Q: The target is an FMN-binding domain protein from Halalkaliarchaeum, possibly just one domain of it: MTDRPPSVGNEMSESDARSLLDHSFTGVLSMAAGSQGYGLPMSYQYDREENRIVVGFVNGPGSKKEAFVKAGAEVTMTVYNYEDVDVWESAVATGTLSPINGNAIPEEFVPVFFTRDPESADEKQWSDLDDWEREWYEIRVTDVSGRHSGRAPRRD

The starting design is a 68-residue minibinder: PTWKEILEALAQRAIDEAESPDPDVYETNRLIIEFFLFIQRNSYLMLEDSDYAFVKEQKRRIRRALRR

The predicted pose of the binder on its target:
Amino acid sequence: MTDRPPSVGNEMSESDARSLLDHSFTGVLSMAAGSQGYGLPMSYQYDREENRIVVGFVNGPGSKKEAFVKAGAEVTMTVYNYEDVDVWESAVATGTLSPINGNAIPEEFVPVFFTRDPESADEKQWSDLDDWEREWYEIRVTDVSGRHSGRAPRRD
Amino acid sequence: PTWKEILEALAQRAIDEAESPDPDVYETNRLIIEFFLFIQRNSYLMLEDSDYAFVKEQKRRIRRALRR
């Protein structure tokens, strides 16, 4: 048992942590290569039935992430939702990264791109994102844990 | 309206843009983000297995529109 700092919130049940993973769509993918770490904000979708996280990498020339994105690597996806000092939740999913082809993507997977603000006048590549080849990967989830404040984030 | 009615309407907005004669990839993407933000913000209402199935079906509807 590892000591915890006081007042770090409450341990989330595995079911609640999985639910947070399922209802979120962005997180930080954390990878390692030797002693180097690399955290990459990503959109993702959780496939509850196969217990996997699906991500699509859109790579440019000389992408740093190529050194870290390796089949068989153990990675984490961190998701979180914070509204106030006492209204928050977070979950960390751990699993193994493996390439998949596009026809293995879940039927309900909806790709999401976080493009540049179109009012930034110097870039028109947002209309070209559908043409960019995506490298699809899954993270076969082996563990999900989470913490929460005891109050759910604000709802409308 | 119920959260299901709202979510279905959000999905339909994304579908309508994706299936329009001249779809705007940026606008389609923005509408999809609104759909997912609604799910994230209202997950406390989505507690039953039937709720999961409903949300999954709305995602499938959007995905089919994107492939056509």

How does it sit?

A: All structures and changes in binding here are computed, not measured. Binder helix 2 lays I32, I33, F36 and L37 across a hydrophobic patch formed by target F25, V110, V112 and F114. Helix 3 reaches a charged area that includes target R48, E49, E107 and E108. Each candidate edits the binder and is compared with the parent sequence, the best design so far.

Q: In helix 2, binder Y26 rests on target P118, and binder S43 on target H23. How would you categorise Y26Q with S43H: affinity-enhancing, affinity-reducing or affinity-neutral?

A: Strongly affinity-reducing, by prediction. No reliable pose emerges, so contacts cannot show which edit is responsible.

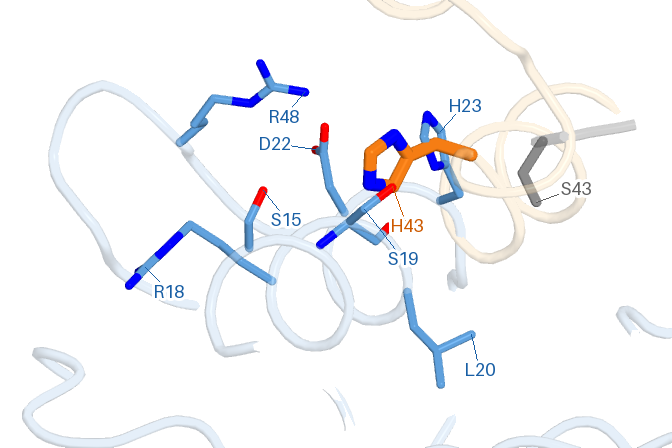
S43H is overlaid on the earlier pose near target H23, with the old side chain gray, the new one orange and target residues blue. Each close-up shows one of several predicted models, with close polar atoms joined by dashes; the text goes by what most predictions agree on, which may be fewer bonds.

Q: Y26R changes that same neighbour of target P118, while Y44S changes a helix 2 residue with no lasting contact. Could they cost the binder some grip?

A: Yes, the predicted grip loosens greatly, and the binder's placement becomes uncertain. Both candidates lacking Y26 suffer, suggesting its ring matters, though neither isolates it.

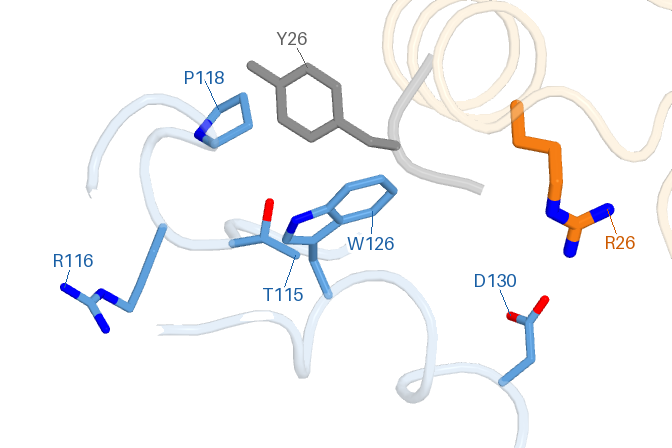
Y26R is overlaid on the earlier pose near target T115, R116 and P118.

Q: In helix 2, F36 contacts target F25, Q45, V110 and V112, while binder R41 grazes target R154 and R155. Could F36I with R41P give a tighter hold?

A: No, a far looser hold is predicted, without a dependable pose. Proline may disrupt the helix, and isoleucine may fit the patch poorly.

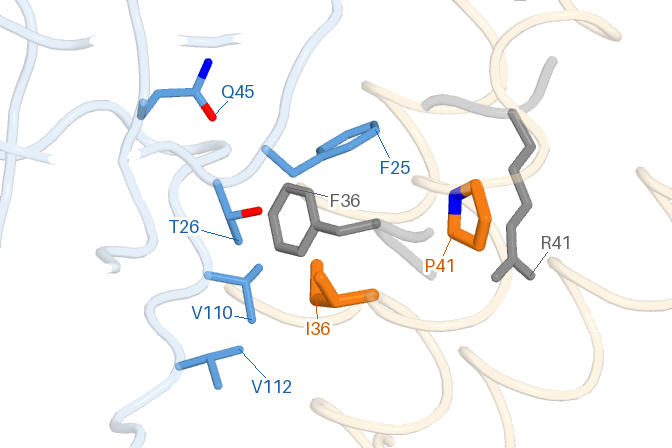
F36I and R41P are shown with target F25, Q45, V110 and V112.

Q: Neither loop residue D24 nor helix 3's R64 steadily touches the target. Would D24L with R64A bind better or worse than the parent sequence?

A: Far worse, as modelled, again with no settled pose. The contacts do not explain it.

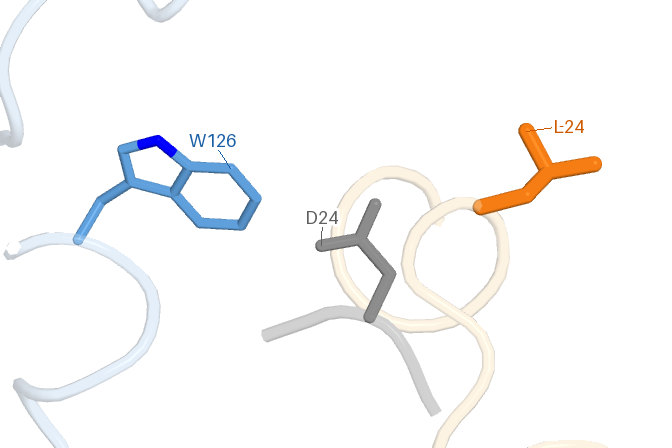
D24L is overlaid on the earlier pose near target W126.

Q: Binder E19, in helix 1, has no regular partner, and D49, in helix 3, only brushes target R48. Does E19L with D49E make a stronger binder or a weaker one?

A: A stronger one in the prediction, so both edits enter the parent sequence. Binder E49 forms a salt bridge with target R48, while binder L19 remains unengaged. Glutamate's extra reach plausibly helps, although the edits are not separated.

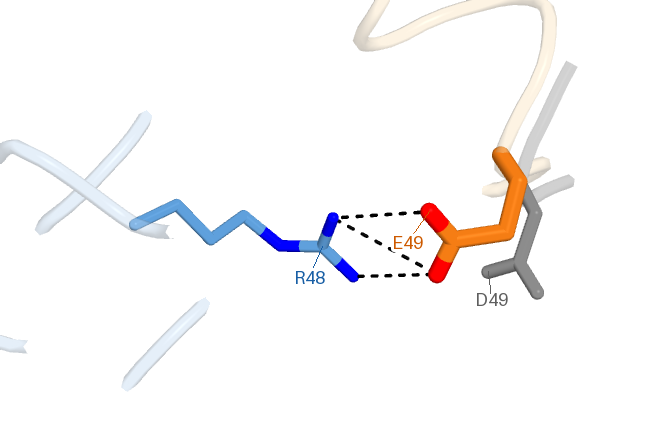
D49E is shown with target R48.

Q: Helix 2's V25 touches target W126 and makes a backbone hydrogen bond to it. Helix 3's Y52 hydrogen-bonds to target S19 and lies against D22, H23 and R48. Briefly: V25Y with Y52H, and binding?

A: They are predicted to impair it. Binder Y25 touches target E123 and W126 without the hydrogen bond, and binder H52 retains only target R48. Either loss could contribute.

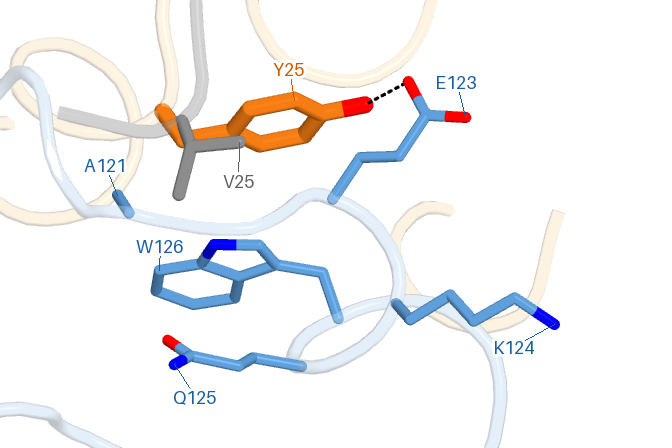
V25Y is shown with target E123 and W126.

Q: Helix 3's K59 leans on target E108, and the binder's terminal R68 skims target S127. Is K59R with R68W affinity-enhancing, affinity-reducing or affinity-neutral?

A: Affinity-enhancing, as computed, and both are carried forward. Binder R59 still meets target E108. Binder W68 nestles among target I105, F109, P111, W126, D130 and W136, hydrogen-bonding to D130, and binder S43 gains a hydrogen bond to target H23. Covering that largely hydrophobic surface with a broad ring is a plausible benefit, but K59R may contribute too.

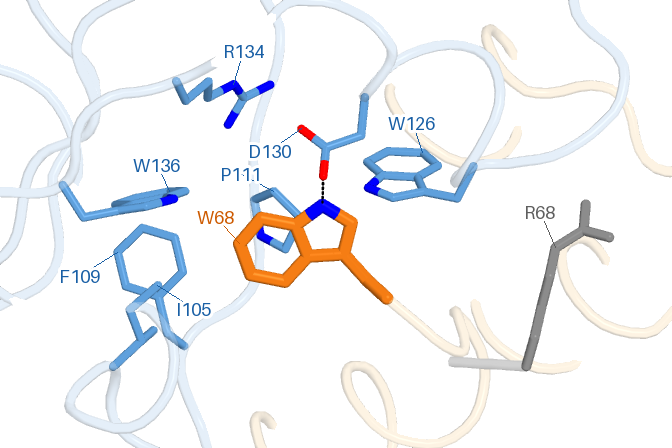
R68W is shown near target I105, P111, W126 and D130, with the old binder overlaid on the new pose.

Q: Helix 2's N29 touches target F113 and W126 and hydrogen-bonds to the F113 backbone. Could N29L cost some grip?

A: Yes, the modelled grip loosens. Leucine keeps only target W126, and binder Y26 leaves target P118. The likely cause is that leucine's side chain cannot hydrogen-bond to the target backbone.

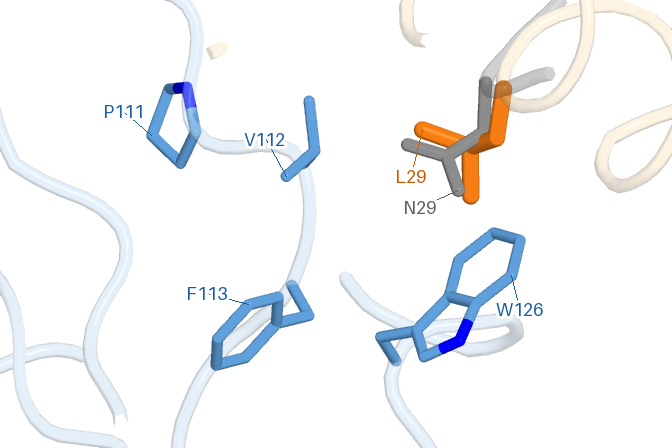
N29L is shown with target F113 and W126.

Q: Helix 2's Q40 lightly touches target H23, S24, F25, Y80 and N81, while binder W68 covers the patch around target P111. Could Q40R with W68T tighten the hold?

A: No, the expected hold is much looser. Binder R40 stays peripheral and T68 has no persistent contact. Threonine is probably too small to replace the ring, though Q40R may also hurt.

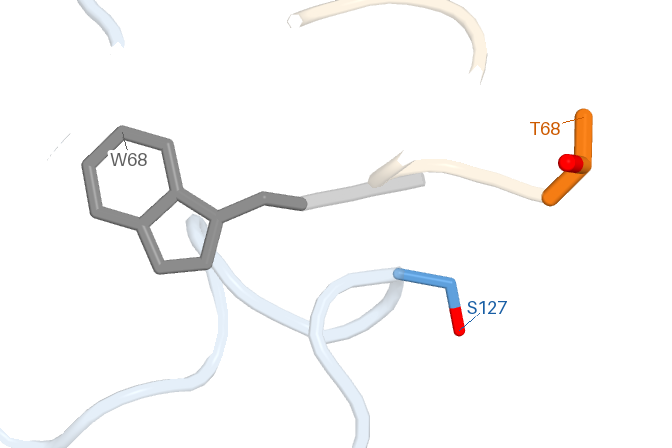
W68T is shown near target S127, with the old binder overlaid on the new pose.

Q: Y52S replaces the binder ring beside target S19, D22, H23 and R48, and W68R the one beside target P111. Better or worse than the parent sequence?

A: Much worse, by prediction. Binder S52 loses steady contact, binder R68 just grazes target W126, and the salt bridges to target R48 and E49 disappear. Removing both rings probably weakens two separate supports.

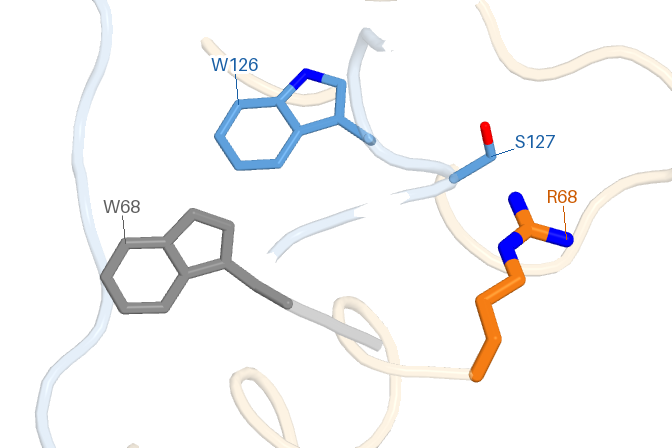
W68R is shown near target W126 and S127, with the old binder overlaid on the new pose.

Q: Helix 2's L37 sits against target F25, and the binder's loop residue L66 against target P111 and W126. Is the L37F and L66V candidate stronger or weaker?

A: Neither; it is predicted to bind about equivalently, so the parent sequence stays. Binder F37 still meets target F25, binder V66 loses contact, and binder Q40 gains a hydrogen bond to target N81. Gains and losses may cancel.

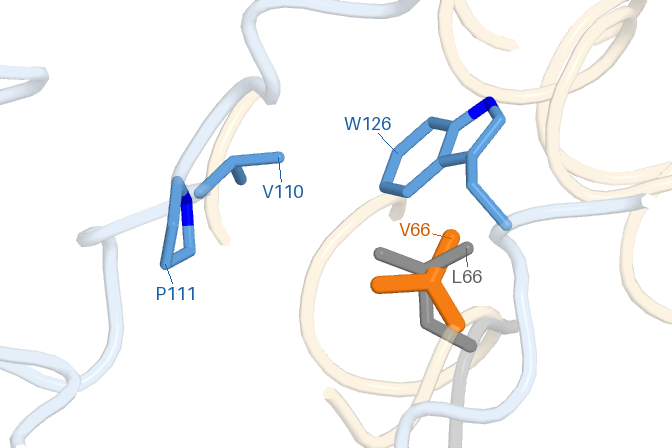
L66V is shown with target V110, P111 and W126.

Q: Helix 2's R41 now only brushes target E83. Briefly: R41K and binding?

A: It sharply impairs predicted binding. Lysine keeps the charge but has no steady partner. Binder S43 loses its hydrogen bond to target H23, while binder Y26 gains contact with target T115. These small shifts do not explain so large a drop.

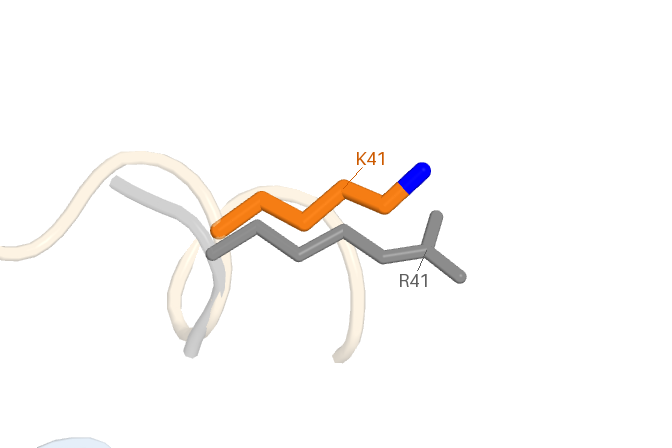
R41K is shown with no target residue close enough to draw.

Q: Helix 3's R60 forms a salt bridge with target E107 and touches E108. Does R60A enhance affinity, reduce it or leave it alone?

A: It greatly reduces computed affinity. Alanine still touches target E108, but the bridge is gone, suggesting that positive charge matters beside this acidic loop.

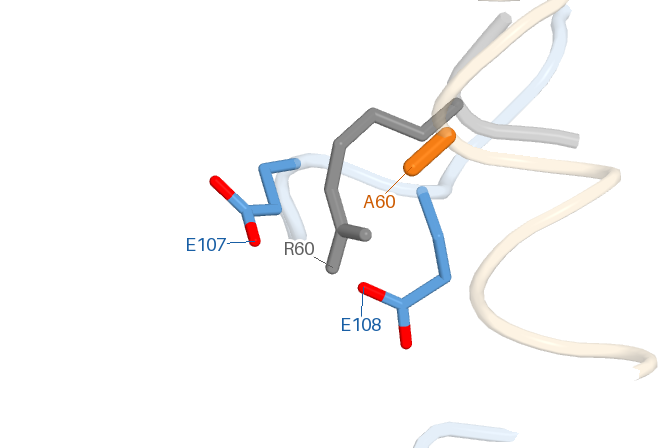
R60A is shown with target E107 and E108.

Q: Binder F36 still lies among target F25, Q45, V110 and V112. Could F36H cost some grip?

A: No, the predicted grip tightens, and F36H joins the parent sequence. Histidine stays against target F25 and hydrogen-bonds to the V110 backbone. Binder Y52 also gains a hydrogen bond to target E49, and binder R59 one to the backbone of target D22. A polar ring seems to suit a hydrophobic patch with an accessible backbone edge.

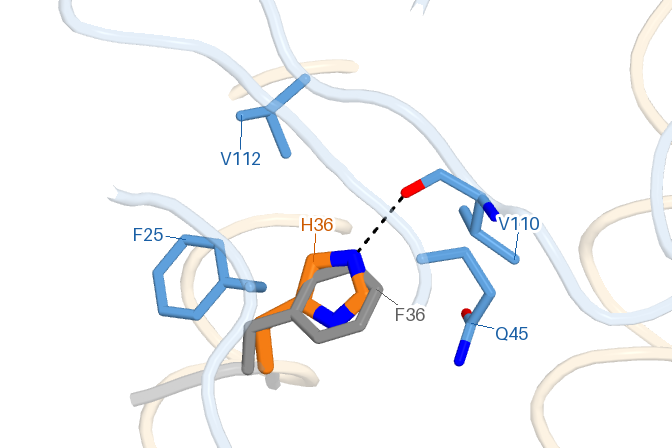
F36H is shown with target F25, Q45, V110 and V112.

Q: With binder H36 touching target F25 and bonded to V110, could H36M give a tighter hold?

A: No, a looser one is predicted. Methionine touches both target residues but loses the hydrogen bond, which hydrophobic contact apparently cannot replace.

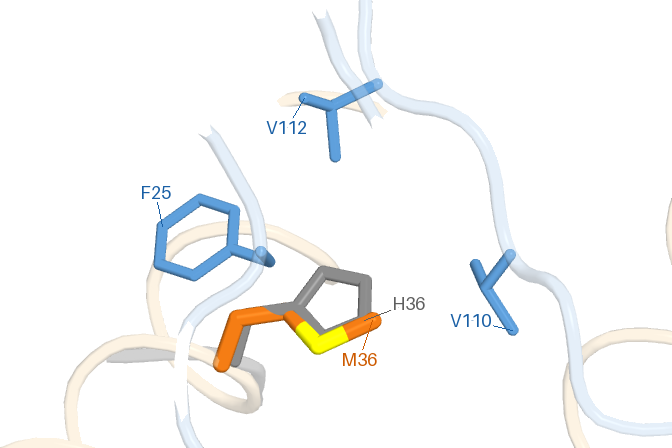
H36M is shown with target F25, V110 and V112.

Q: Helix 2's V25 rests on target W126. Would V25I bind better or worse than the parent sequence?

A: Neither; it is modelled as about the same and is not kept. Isoleucine meets target L129 instead, perhaps trading one hydrophobic contact for a comparable one.

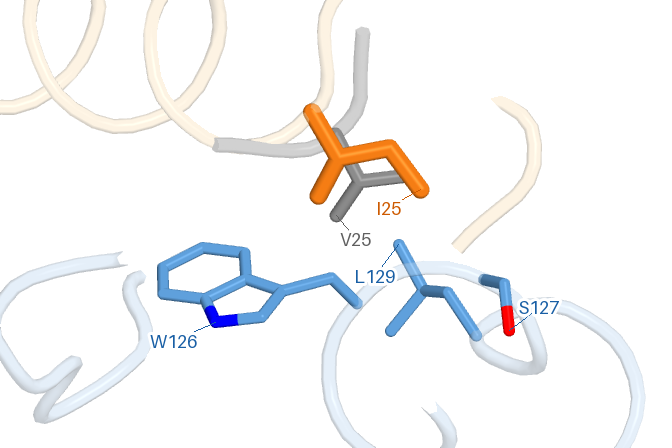
V25I is shown with target W126 and L129.

Q: In helix 3, binder E49 pairs with target R48, while binder R63 touches target E107 and hydrogen-bonds to the F109 backbone. Is E49A with R63Y stronger or weaker?

A: Weaker, as computed. Alanine loses the salt bridge, and tyrosine lies against target E107 and E108 without the backbone bond. Either loss could account for it.

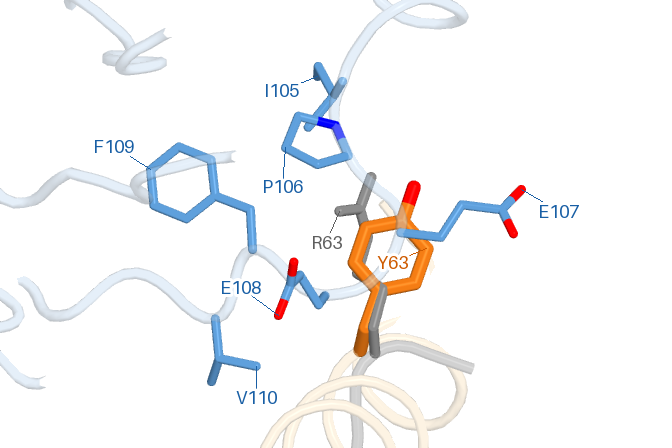
R63Y is shown with target E107, E108 and F109.

Q: Binder N29 and H36 hydrogen-bond to the backbones of target F113 and V110, respectively. Briefly: N29M with H36V, and binding?

A: They severely impair it in the prediction. The pose shifts, leaving methionine on target W126 and valine on target F25. Both backbone bonds vanish, suggesting that they help position helix 2.

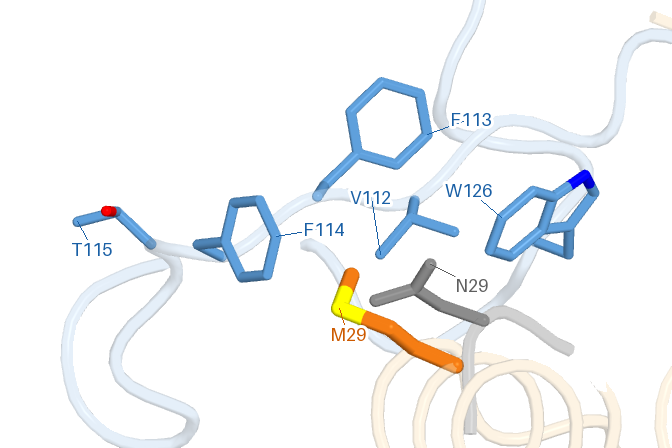
N29M is shown with target F113 and W126.

Q: R63W alone replaces the arginine that touches target E107 and bonds to the F109 backbone. Affinity-enhancing, affinity-reducing or affinity-neutral?

A: Affinity-reducing, as modelled. Like tyrosine, tryptophan contacts target E107 and E108 but lacks the backbone bond. New salt bridges from binder K56 and R59 to target E108 apparently fail to compensate.

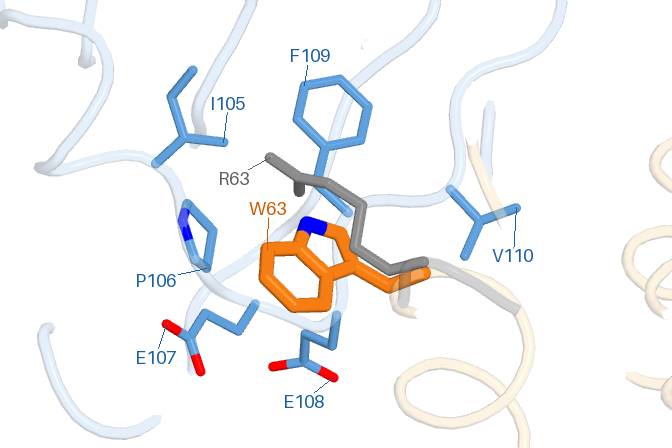
R63W is shown with target E107, E108 and F109.

Q: Which design is best overall?

A: The one carrying E19L, F36H, D49E, K59R and R68W. It is predicted to bind far better than the start, with a confidently modelled interface. Its sequence is: PTWKEILEALAQRAIDEALSPDPDVYETNRLIIEFHLFIQRNSYLMLEESDYAFVKEQRRRIRRALRW

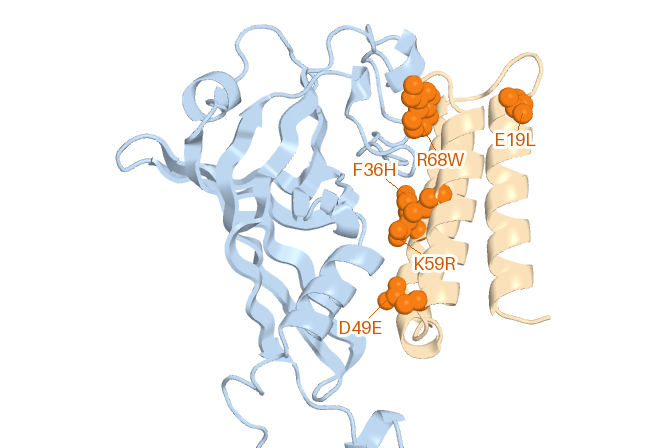
The final complex shows the target in pale blue and the binder in pale orange, with side chains that differ from the start as orange spheres.

Q: What does this target want from a binder?

A: The predictions favor hydrophobic contact combined with hydrogen bonds to the target's backbone. Binder I32, I33 and L37 cover target V110, V112 and F25, while binder N29, H36 and R63 bond to the backbones of target F113, V110 and F109. Single edits support keeping that amide, polar ring and arginine.

They also favor complementary charges: binder E49 opposite target R48, and binder K56, R59 and R60 facing target E49, D22, E107 and E108. Aromatic rings appear useful at binder Y26, Y52 and W68, the last settling against target P111, F113 and W126, though that evidence comes from paired edits.

The predictions argue against trading the backbone bonds for hydrophobic bulk, giving up those large rings or shortening binder R60. Binder R41 is also best left alone, since even lysine is predicted to be costly there.